A Nanobody Against a DUF4160 Protein

A tryptophan, with its broad indole ring, sits on a helix near the C-terminus of the target, a DUF4160 domain-containing protein from Senegalimassilia. Tyrosine, methionine and leucine lie along the same helical stretch, and loops run close by.

Target sequence: MGMTPIYFREGGLAFGWFSNESGEPAHVHVFKGKDRSTSAKFWLNEDGPELAHNKARLSDRELRIAYAHINANRYRLMARWLSQFGA

Starting nanobody (VHH), 116 residues: QVQLQESGGGLVQAGGSLRLSCVASGRTLSSSYNVWFRQAPGKERKFVAAIIYGRTILAESVKGRFTISRDNAKNTVHLQMNSLKPEDTAVYYCHSYDSRTLRSYWGKGTQVTVSS

This is the structural model for those sequences.
């Protein structure tokens, strides 16, 4: 069971990664409240975030908020992902 | 075999400048994320600067002082470091990441030491 490094929080959502995430394309997880056992996952694509799954069962409104924050921070998130997992 | 080789490190006084270079062989840097990291003794590796999808990104601590660029003809990435501070002292690593194959390549690092 990996620890969950949180990169930032906004609007009741937390954005970060599970500790054991190597071997995937660049992505970010969105956690709701204090629960870290499930997430919504977004790929960090060149043309914008792409929802991979919504296992945390975020509402459509929460997904739109998450998308907006991920998109606004996309390159910062890509750089942070590279720092932690791009090795 | 892919190899990345950094050069340009050394000892410099605070306020000085250095220019780091990373030359790649075995693959084209323009098809990858190109990143500089640094690691001070006893500290975790930190992001410094990147070129990702043609856009440059700088860590907040180096904005206004450092510039990253790529010379595609020489398959080389540069880090221009101005207004250096003792806090910039670290081993600087060149990193190339291919998001299609999920492969990462690292150079061996070049030491930068900034004296006060």
């Amino acid at each position: 069971m990996g620890m969950t490094p949180i990169y930032f929080r906004e609007g009741g959502l937390a954005f970060g990664w599970f500790s054991n995430e190597s071997g995937e394309p660049a992505h970010v997880h969105v956690f709701k409240g204090k629960d870290r056992s499930t997430s919504a996952k977004f790929w960090l694509n060149e043309d914008g975030p792409e929802l991979a799954h919504n296992k945390a069962r975020l509402s459509d409104r929460e997904l739109r908020i998450a998308y907006a924050h991920i998109n606004a921070n996309r390159y910062r998130l890509m750089a942070r992902w590279l720092s932690q997992f791009g090795a | 075999q892919v190899q990345l080789q950094e050069s340009g490190g050394g000892l410099v006084q605070a306020g000085g400048s250095l220019r780091l270079s990373c030359v790649a062989s075995g693959r084209t840097l323009s098809s990858s994320y190109n990143v500089w990291f640094r690691q001070a003794p006893g500290k975790e590796r930190k992001f410094v600067a990147a070129i990702i999808y043609g856009r440059t990104i700088l860590a907040e601590s180096v904005k206004g002082r450092f510039t990253i660029s790529r010379d595609n003809a020489k398959n080389t990435v540069h880090l221009q470091m101005n207004s250096l501070k003792p806090e910039d002292t670290a081993v600087y690593y060149c990193h190339s990441y291919d998001s299609r194959t999920l492969r990462s390549y690292w150079g061996k690092g070049t030491q930068v030491t900034v004296s006060s």

All structures and binding changes described here were predicted by a computational model, and none was measured. Each step applied mutations to the working design, the best nanobody up to that point, and was compared with it. Residues are numbered sequentially along each chain, without an antibody numbering scheme.

Step 1 made Y53W+L102G, in CDR2 and CDR3, and computed binding stayed about level. The model could place neither the starting nanobody nor this variant reliably on the target, so there were no contacts to compare. The starting sequence remained the working design.

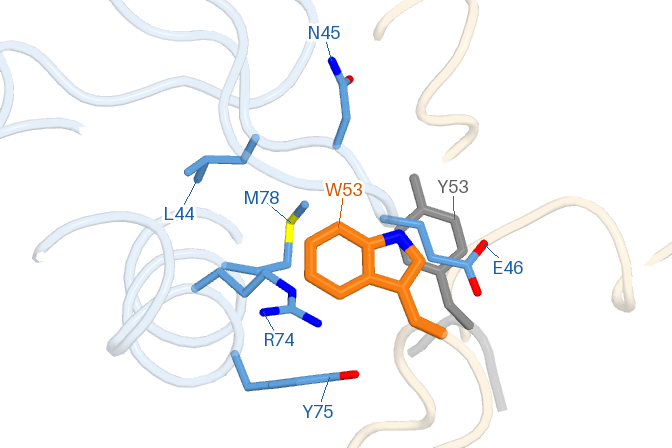
Y53W near target Glu46, Tyr75 and Met78, with the old side chain gray, the new one orange and target residues blue. The close-ups each come from a single predicted structure, whose polar contacts are dashed; the text goes by what most predictions agree on, which may be fewer bonds.

With I52V+Y53L in step 2, computed binding went down. Both mutations shrank CDR2 side chains, but the binding position was still uncertain and no contact could account for the drop.

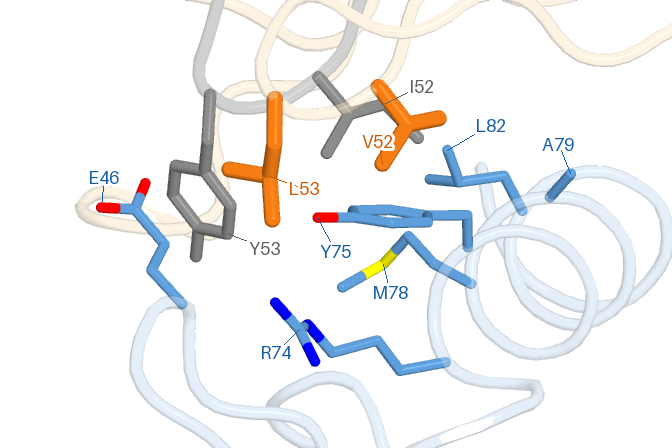
I52V+Y53L near target Glu46, Tyr75, Met78 and Ala79.

Step 3 introduced Y33I+S104H, and computed binding went up. A well-defined complex appeared, with the nanobody's Ile33, in CDR1, against target Met78 and its His104, in CDR3, against target Trp81 and Gly86. Isoleucine suits the nonpolar side chain of methionine, and histidine offers tryptophan a flat ring that serine lacks. Either or both may have settled the complex, and the pair entered the working design.

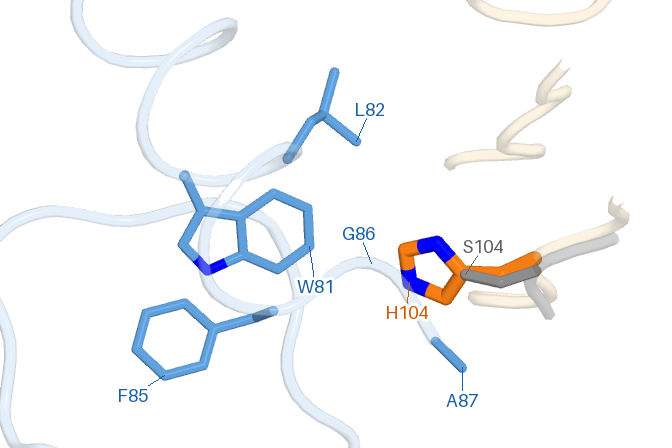
S104H beside target Trp81, Leu82 and Gly86.

T28P+S32L+I57E, in step 4, left computed binding essentially unchanged. The CDR1 positions 28 and 32 had no consistent contact with the target before or after. In CDR2, Ile57 had touched target Tyr75, and Glu57 kept that contact while reaching target Arg76. Despite the opposite charges of glutamate and arginine, there was no net benefit, and the mutations were set aside.

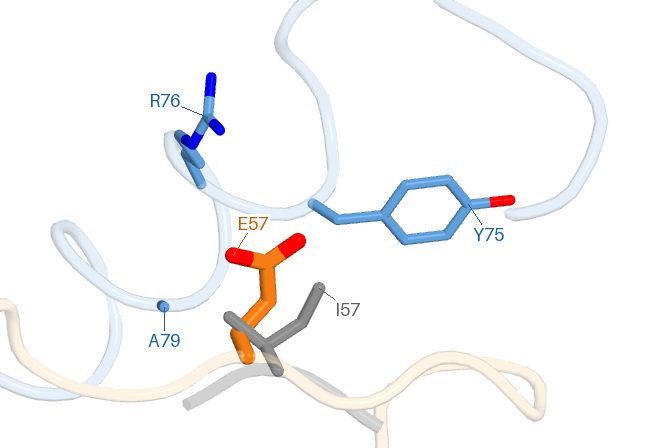
I57E beside target Tyr75, Arg76 and Ala79.

Step 5 tested Y53T+R55Y, and computed binding fell sharply. In the working design, the nanobody's Tyr53 lay against target Glu46, Tyr75 and Met78, and its Arg55 against Tyr75. The variant could no longer be placed with confidence. Threonine may have been too short to span the tyrosine's partners, although the loss of arginine could also have mattered.

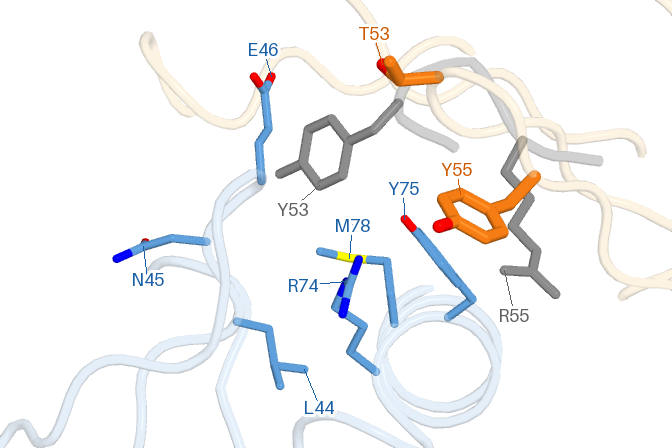
Y53T+R55Y near target Glu46, Tyr75 and Met78.

After Y53R+I57W in step 6, computed binding was far lower. Both original CDR2 residues had touched target Tyr75, and without them the complex became uncertain. Arginine might seem a natural partner for target Glu46, but any attraction was evidently insufficient with the tyrosine ring gone and a bulky tryptophan at position 57.

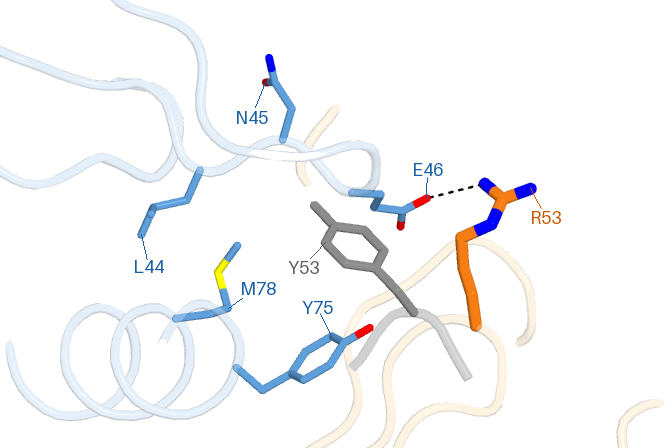
Y53R near target Glu46, Tyr75 and Met78.

Step 7 combined I33V+I52F+Y53D+Y97T, and computed binding dropped steeply. These mutations disturbed much of the nonpolar interface. The nanobody's Ile33 had met target Met78, its Ile52 had covered target Tyr75, Met78 and Ala79, and its Tyr97, in CDR3, had rested on target Trp81 and Leu82. Aspartate at position 53 also risked repulsion from target Glu46. No reliable complex remained, and no one mutation could be blamed.

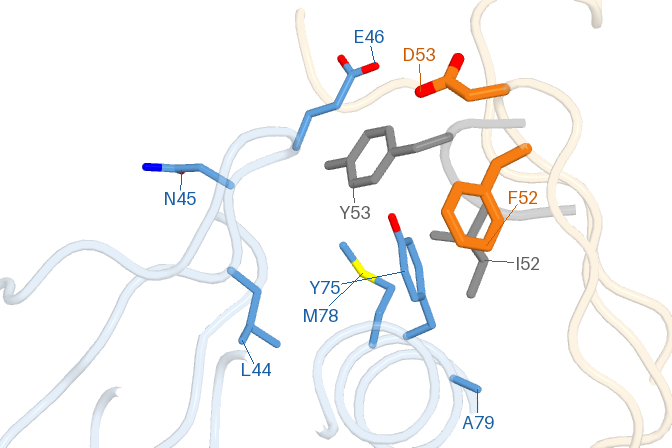
I52F+Y53D overlaid on the working design's pose, near target Glu46, Tyr75, Met78 and Ala79.

Under Y53M+I57V+L102I in step 8, computed binding went down. The nanobody's Val57 still touched target Tyr75, and Ile102 replaced leucine against target Pro25. Met53 kept target Glu46 and Tyr75 but lost Met78, suggesting that a slender chain covered this patch less well than a ring.

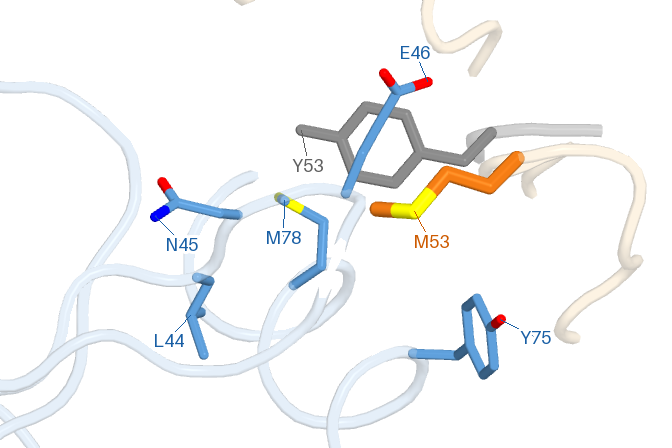
Y53M near target Glu46, Tyr75 and Met78.

Step 9 brought Y53L+R55M+Y97V+L102V and a large fall in computed binding. The complex lost its definition. Smaller aliphatic side chains had replaced the tyrosines facing target Tyr75 and Trp81, so hydrophobic character alone seemed insufficient, though the other mutations may have contributed.

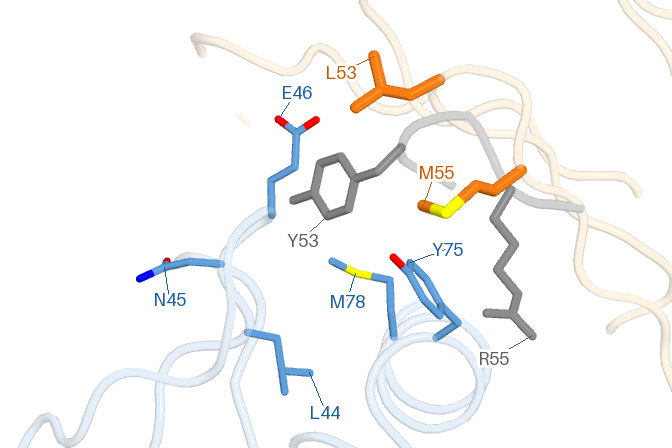
Y53L+R55M overlaid on the working design's pose, near target Glu46, Tyr75 and Met78.

Y53I+R55M+L102M followed in step 10, and computed binding went far down. The model found no dependable placement even with the nanobody's Tyr97 intact. Suspicion therefore fell on the CDR2 contacts with target Tyr75, or on the altered side chain beside target Pro25.

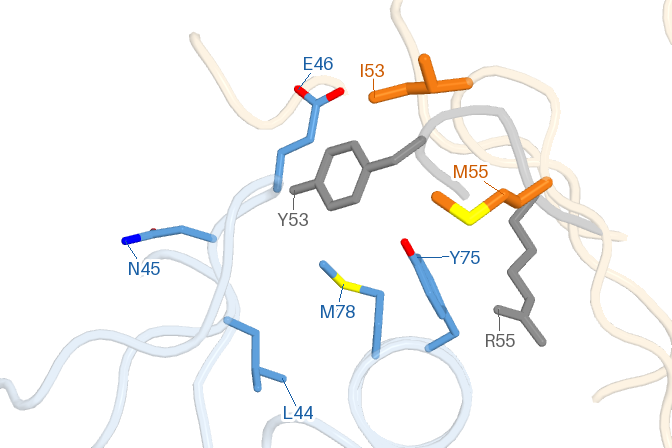
Y53I+R55M overlaid on the working design's pose, near target Glu46, Tyr75 and Met78.

Step 11 made I52Y+Y53W+R55H+I57F, which lowered computed binding. The nanobody's Tyr52 lost the isoleucine's contact with target Ala79, and Trp53 touched only target Glu46. His55 stayed against target Tyr75, while Phe57 extended from that tyrosine to target Arg76 and Ala79. So many rings in one short loop may have crowded each other, keeping the tryptophan away from the helix.

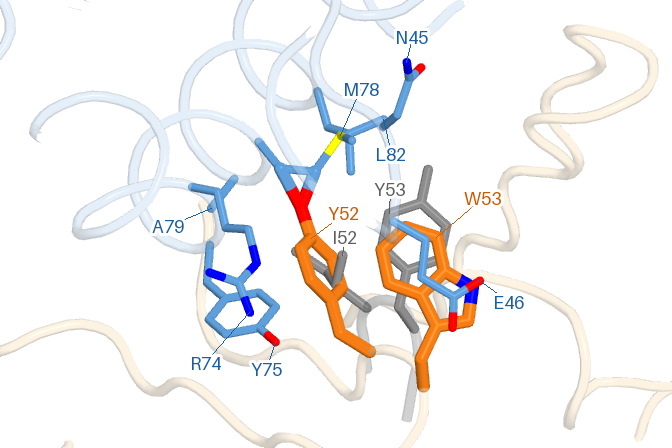
I52Y+Y53W near target Glu46, Tyr75, Met78 and Ala79.

With Y53D+Y97G in step 12, computed binding fell heavily. The nanobody gave up the rings that had covered target Met78, Trp81 and Leu82, and its position became uncertain. Glycine has no side chain to fill such a space, and aspartate was probably a poor neighbour for target Glu46.

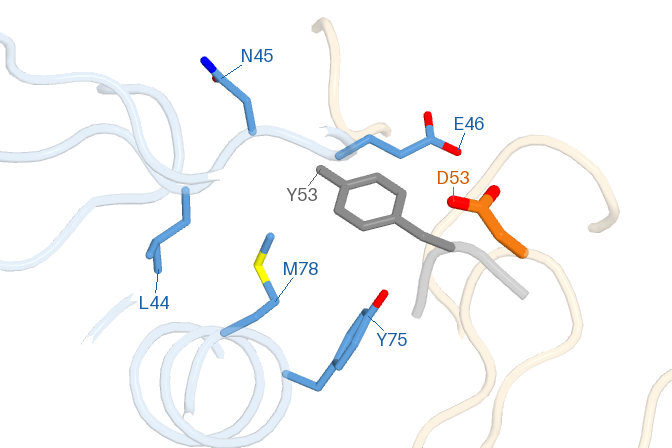
Y53D overlaid on the working design's pose, near target Glu46, Tyr75 and Met78.

Step 13 tried Y53H+Y97W+L102Y, and computed binding went down markedly. Every new residue was aromatic, yet no trustworthy complex formed. Ring size may have mattered, since the side chain facing target Tyr75 shrank while those facing target Trp81 and Pro25 grew.

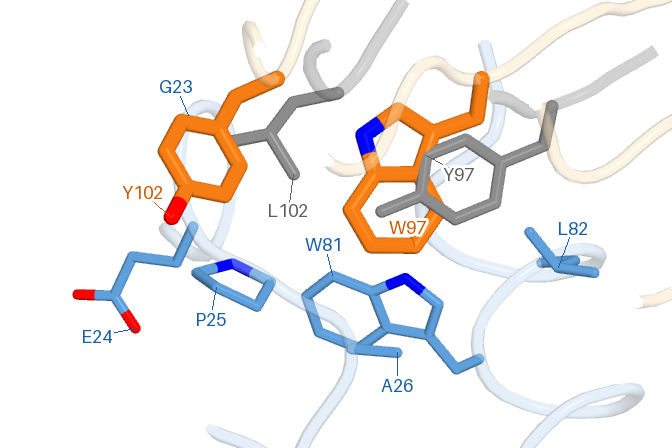
Y97W+L102Y near target Pro25, Ala26, Trp81 and Leu82.

For Y53W+Y97E+L102Y in step 14, computed binding was much weaker. The model could not settle on a placement. Glutamate put a charge where the nanobody's Tyr97 had met the nonpolar faces of target Trp81 and Leu82, a likely cost that obscured the effects of the other mutations.

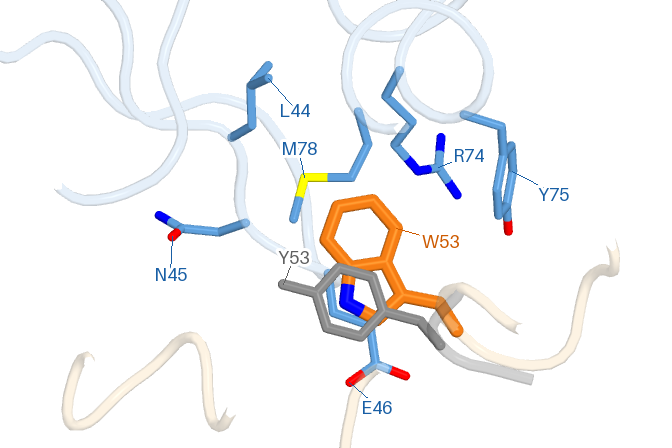
Y53W near target Leu44, Glu46, Tyr75 and Met78.

Step 15 applied T28P+Y53W+I57E, and computed binding rose. The nanobody's Trp53 kept the tyrosine's contacts with target Glu46, Tyr75 and Met78 and added target Leu44, Asn45 and Arg74, bridging loop and helix. Pro28 made no lasting contact, and Glu57 touched target Tyr75 as isoleucine had.

Because T28P and I57E had brought no gain alongside S32L in step 4, the larger indole was the likeliest cause, although it was not tested alone. Its showing in steps 1, 11 and 14 suggested that it needed suitable surroundings. All three mutations joined the working design.

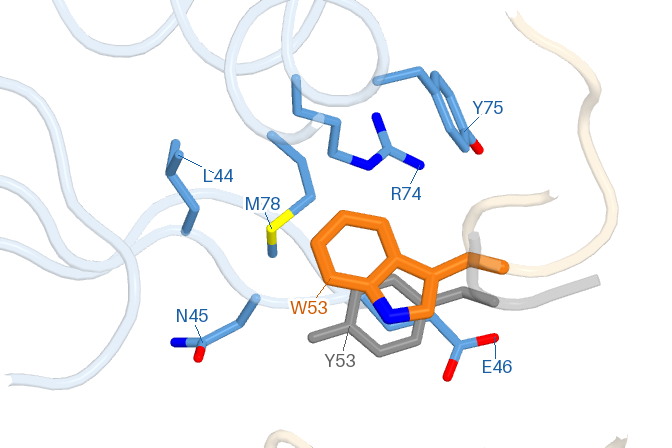
Y53W among target Leu44, Asn45, Glu46, Arg74, Tyr75 and Met78.

R55S+E57W+H104Y, in step 16, sent computed binding steeply down. The nanobody's Ser55 and Trp57 still touched target Tyr75, and Trp57 added target Arg76. Tyr104 formed hydrogen bonds to target Trp81 and the Glu24 backbone and lay against target Leu82, Gly86 and Ala87. The nanobody's Tyr97 and Trp106 gained hydrogen bonds to the backbone of target Ala26 and Ala87, respectively, but Tyr97 left Trp81. That loss may have counted, but the contacts did not explain so large a fall.

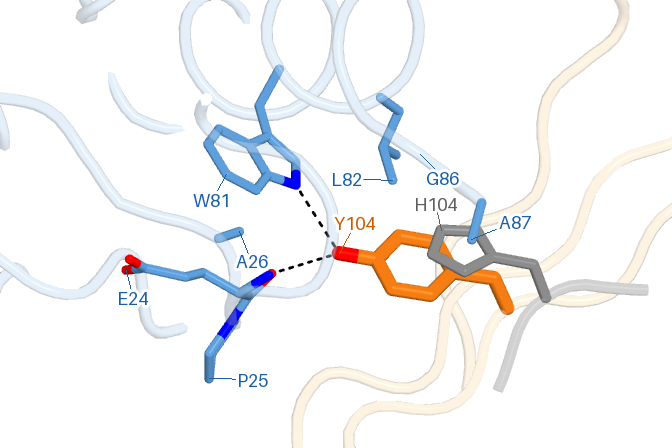
H104Y near target Glu24, Trp81, Leu82, Gly86 and Ala87.

Step 17 introduced S31T+S32L+L102G+R103E, and computed binding went up. Nanobody positions 31, 32 and 103 had no persistent target contact before or after, and Gly102 only grazed target Pro25, where leucine had rested. Elsewhere, the nanobody's framework Phe37 moved from target Ser83 to Gly86 and Ala87, its Phe47 picked up Ser83, and its His104 lost Gly86. A more flexible CDR3 may have let the nanobody reseat itself, but the four mutations could not be separated. All were carried forward.

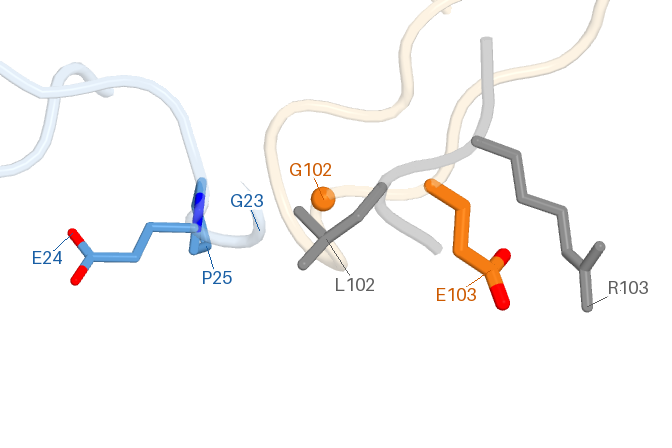
L102G+R103E near target Gly23, Glu24 and Pro25.

After W53I+Y97F in step 18, computed binding dropped far below that of the working design. In that design, the nanobody's Tyr97 lay against target Ala26, Met78, Trp81 and Leu82 and hydrogen-bonded to the Ala26 backbone. Phenylalanine lacks the hydroxyl group, and isoleucine could hardly match the reach of Trp53. Either loss might explain why the complex became uncertain.

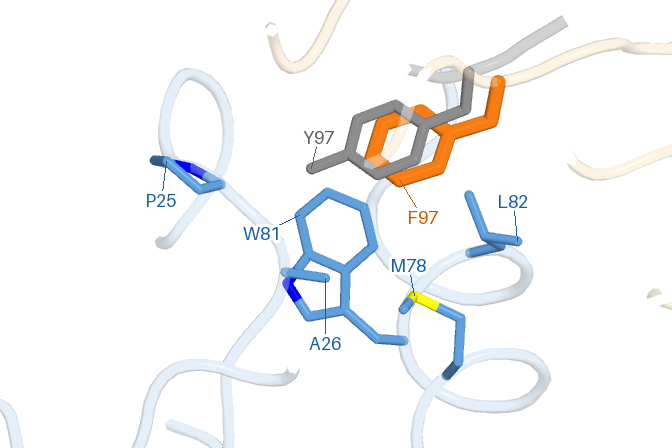
Y97F near target Ala26, Met78, Trp81 and Leu82.

Step 19 made V35I+I52A+Y97F, and computed binding fell greatly. No reliable placement emerged, even with the nanobody's Trp53 retained. Besides removing the hydroxyl at position 97, the mutations cut back Ile52, which had covered target Tyr75, Met78 and Ala79, and enlarged Val35, a CDR1 residue that had just brushed target Leu82. Their separate costs remained unknown.

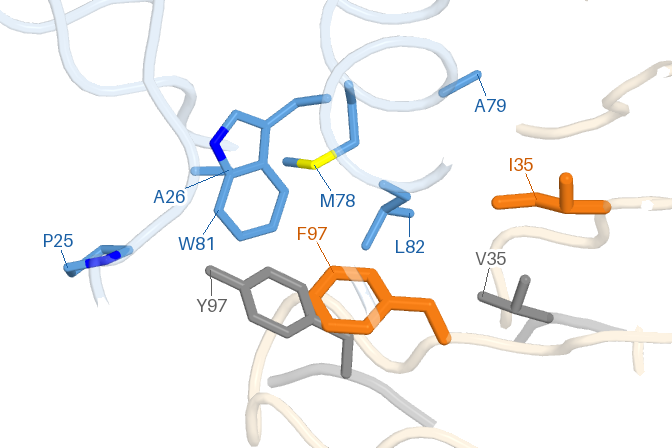
Y97F+V35I near target Ala26, Met78, Trp81 and Leu82.

The best design overall came from step 17 and carried T28P+S31T+S32L+Y33I+Y53W+I57E+L102G+R103E+S104H. Its computed binding was far above that of the start, and its interface was predicted with confidence.

Final nanobody: QVQLQESGGGLVQAGGSLRLSCVASGRPLSTLINVWFRQAPGKERKFVAAIIWGRTELAESVKGRFTISRDNAKNTVHLQMNSLKPEDTAVYYCHSYDSRTGEHYWGKGTQVTVSS

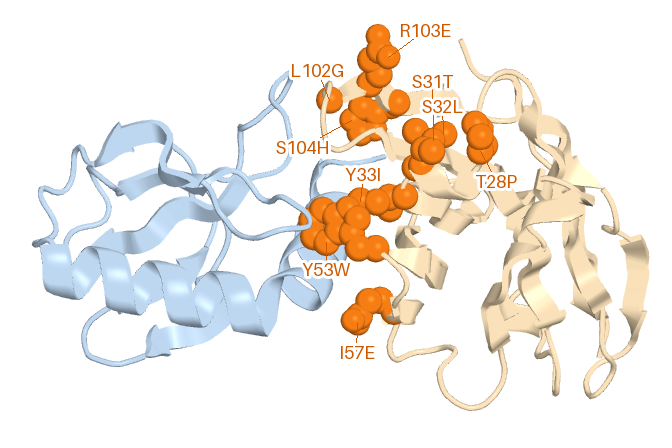
The whole final complex, with the target pale blue, the nanobody pale orange and side chains that differ from the start as orange spheres.

The predictions favored a binder that covered the target's helical surface at Tyr75, Met78, Ala79, Trp81 and Leu82 and reached the adjoining loops. On the nanobody, this meant a large aromatic residue at position 53, preferably tryptophan, and tyrosine at 97, offering both a ring and a hydrogen bond to the backbone of target Ala26. Isoleucines at 33 and 52 supplied compact nonpolar contacts with target Met78, His104 met target Trp81, and Arg55 and Glu57 lay against target Tyr75. The nanobody's framework Phe37, Arg45, Phe47 and Trp106 covered the target's C-terminal end, and glycine sufficed at position 102.

The predictions disfavored variants with smaller or charged residues at position 53, replacements for Ile52, Arg55 or Tyr97, or bulky rings at 57. Since every step combined mutations, these preferences were inferences from patterns across the variants.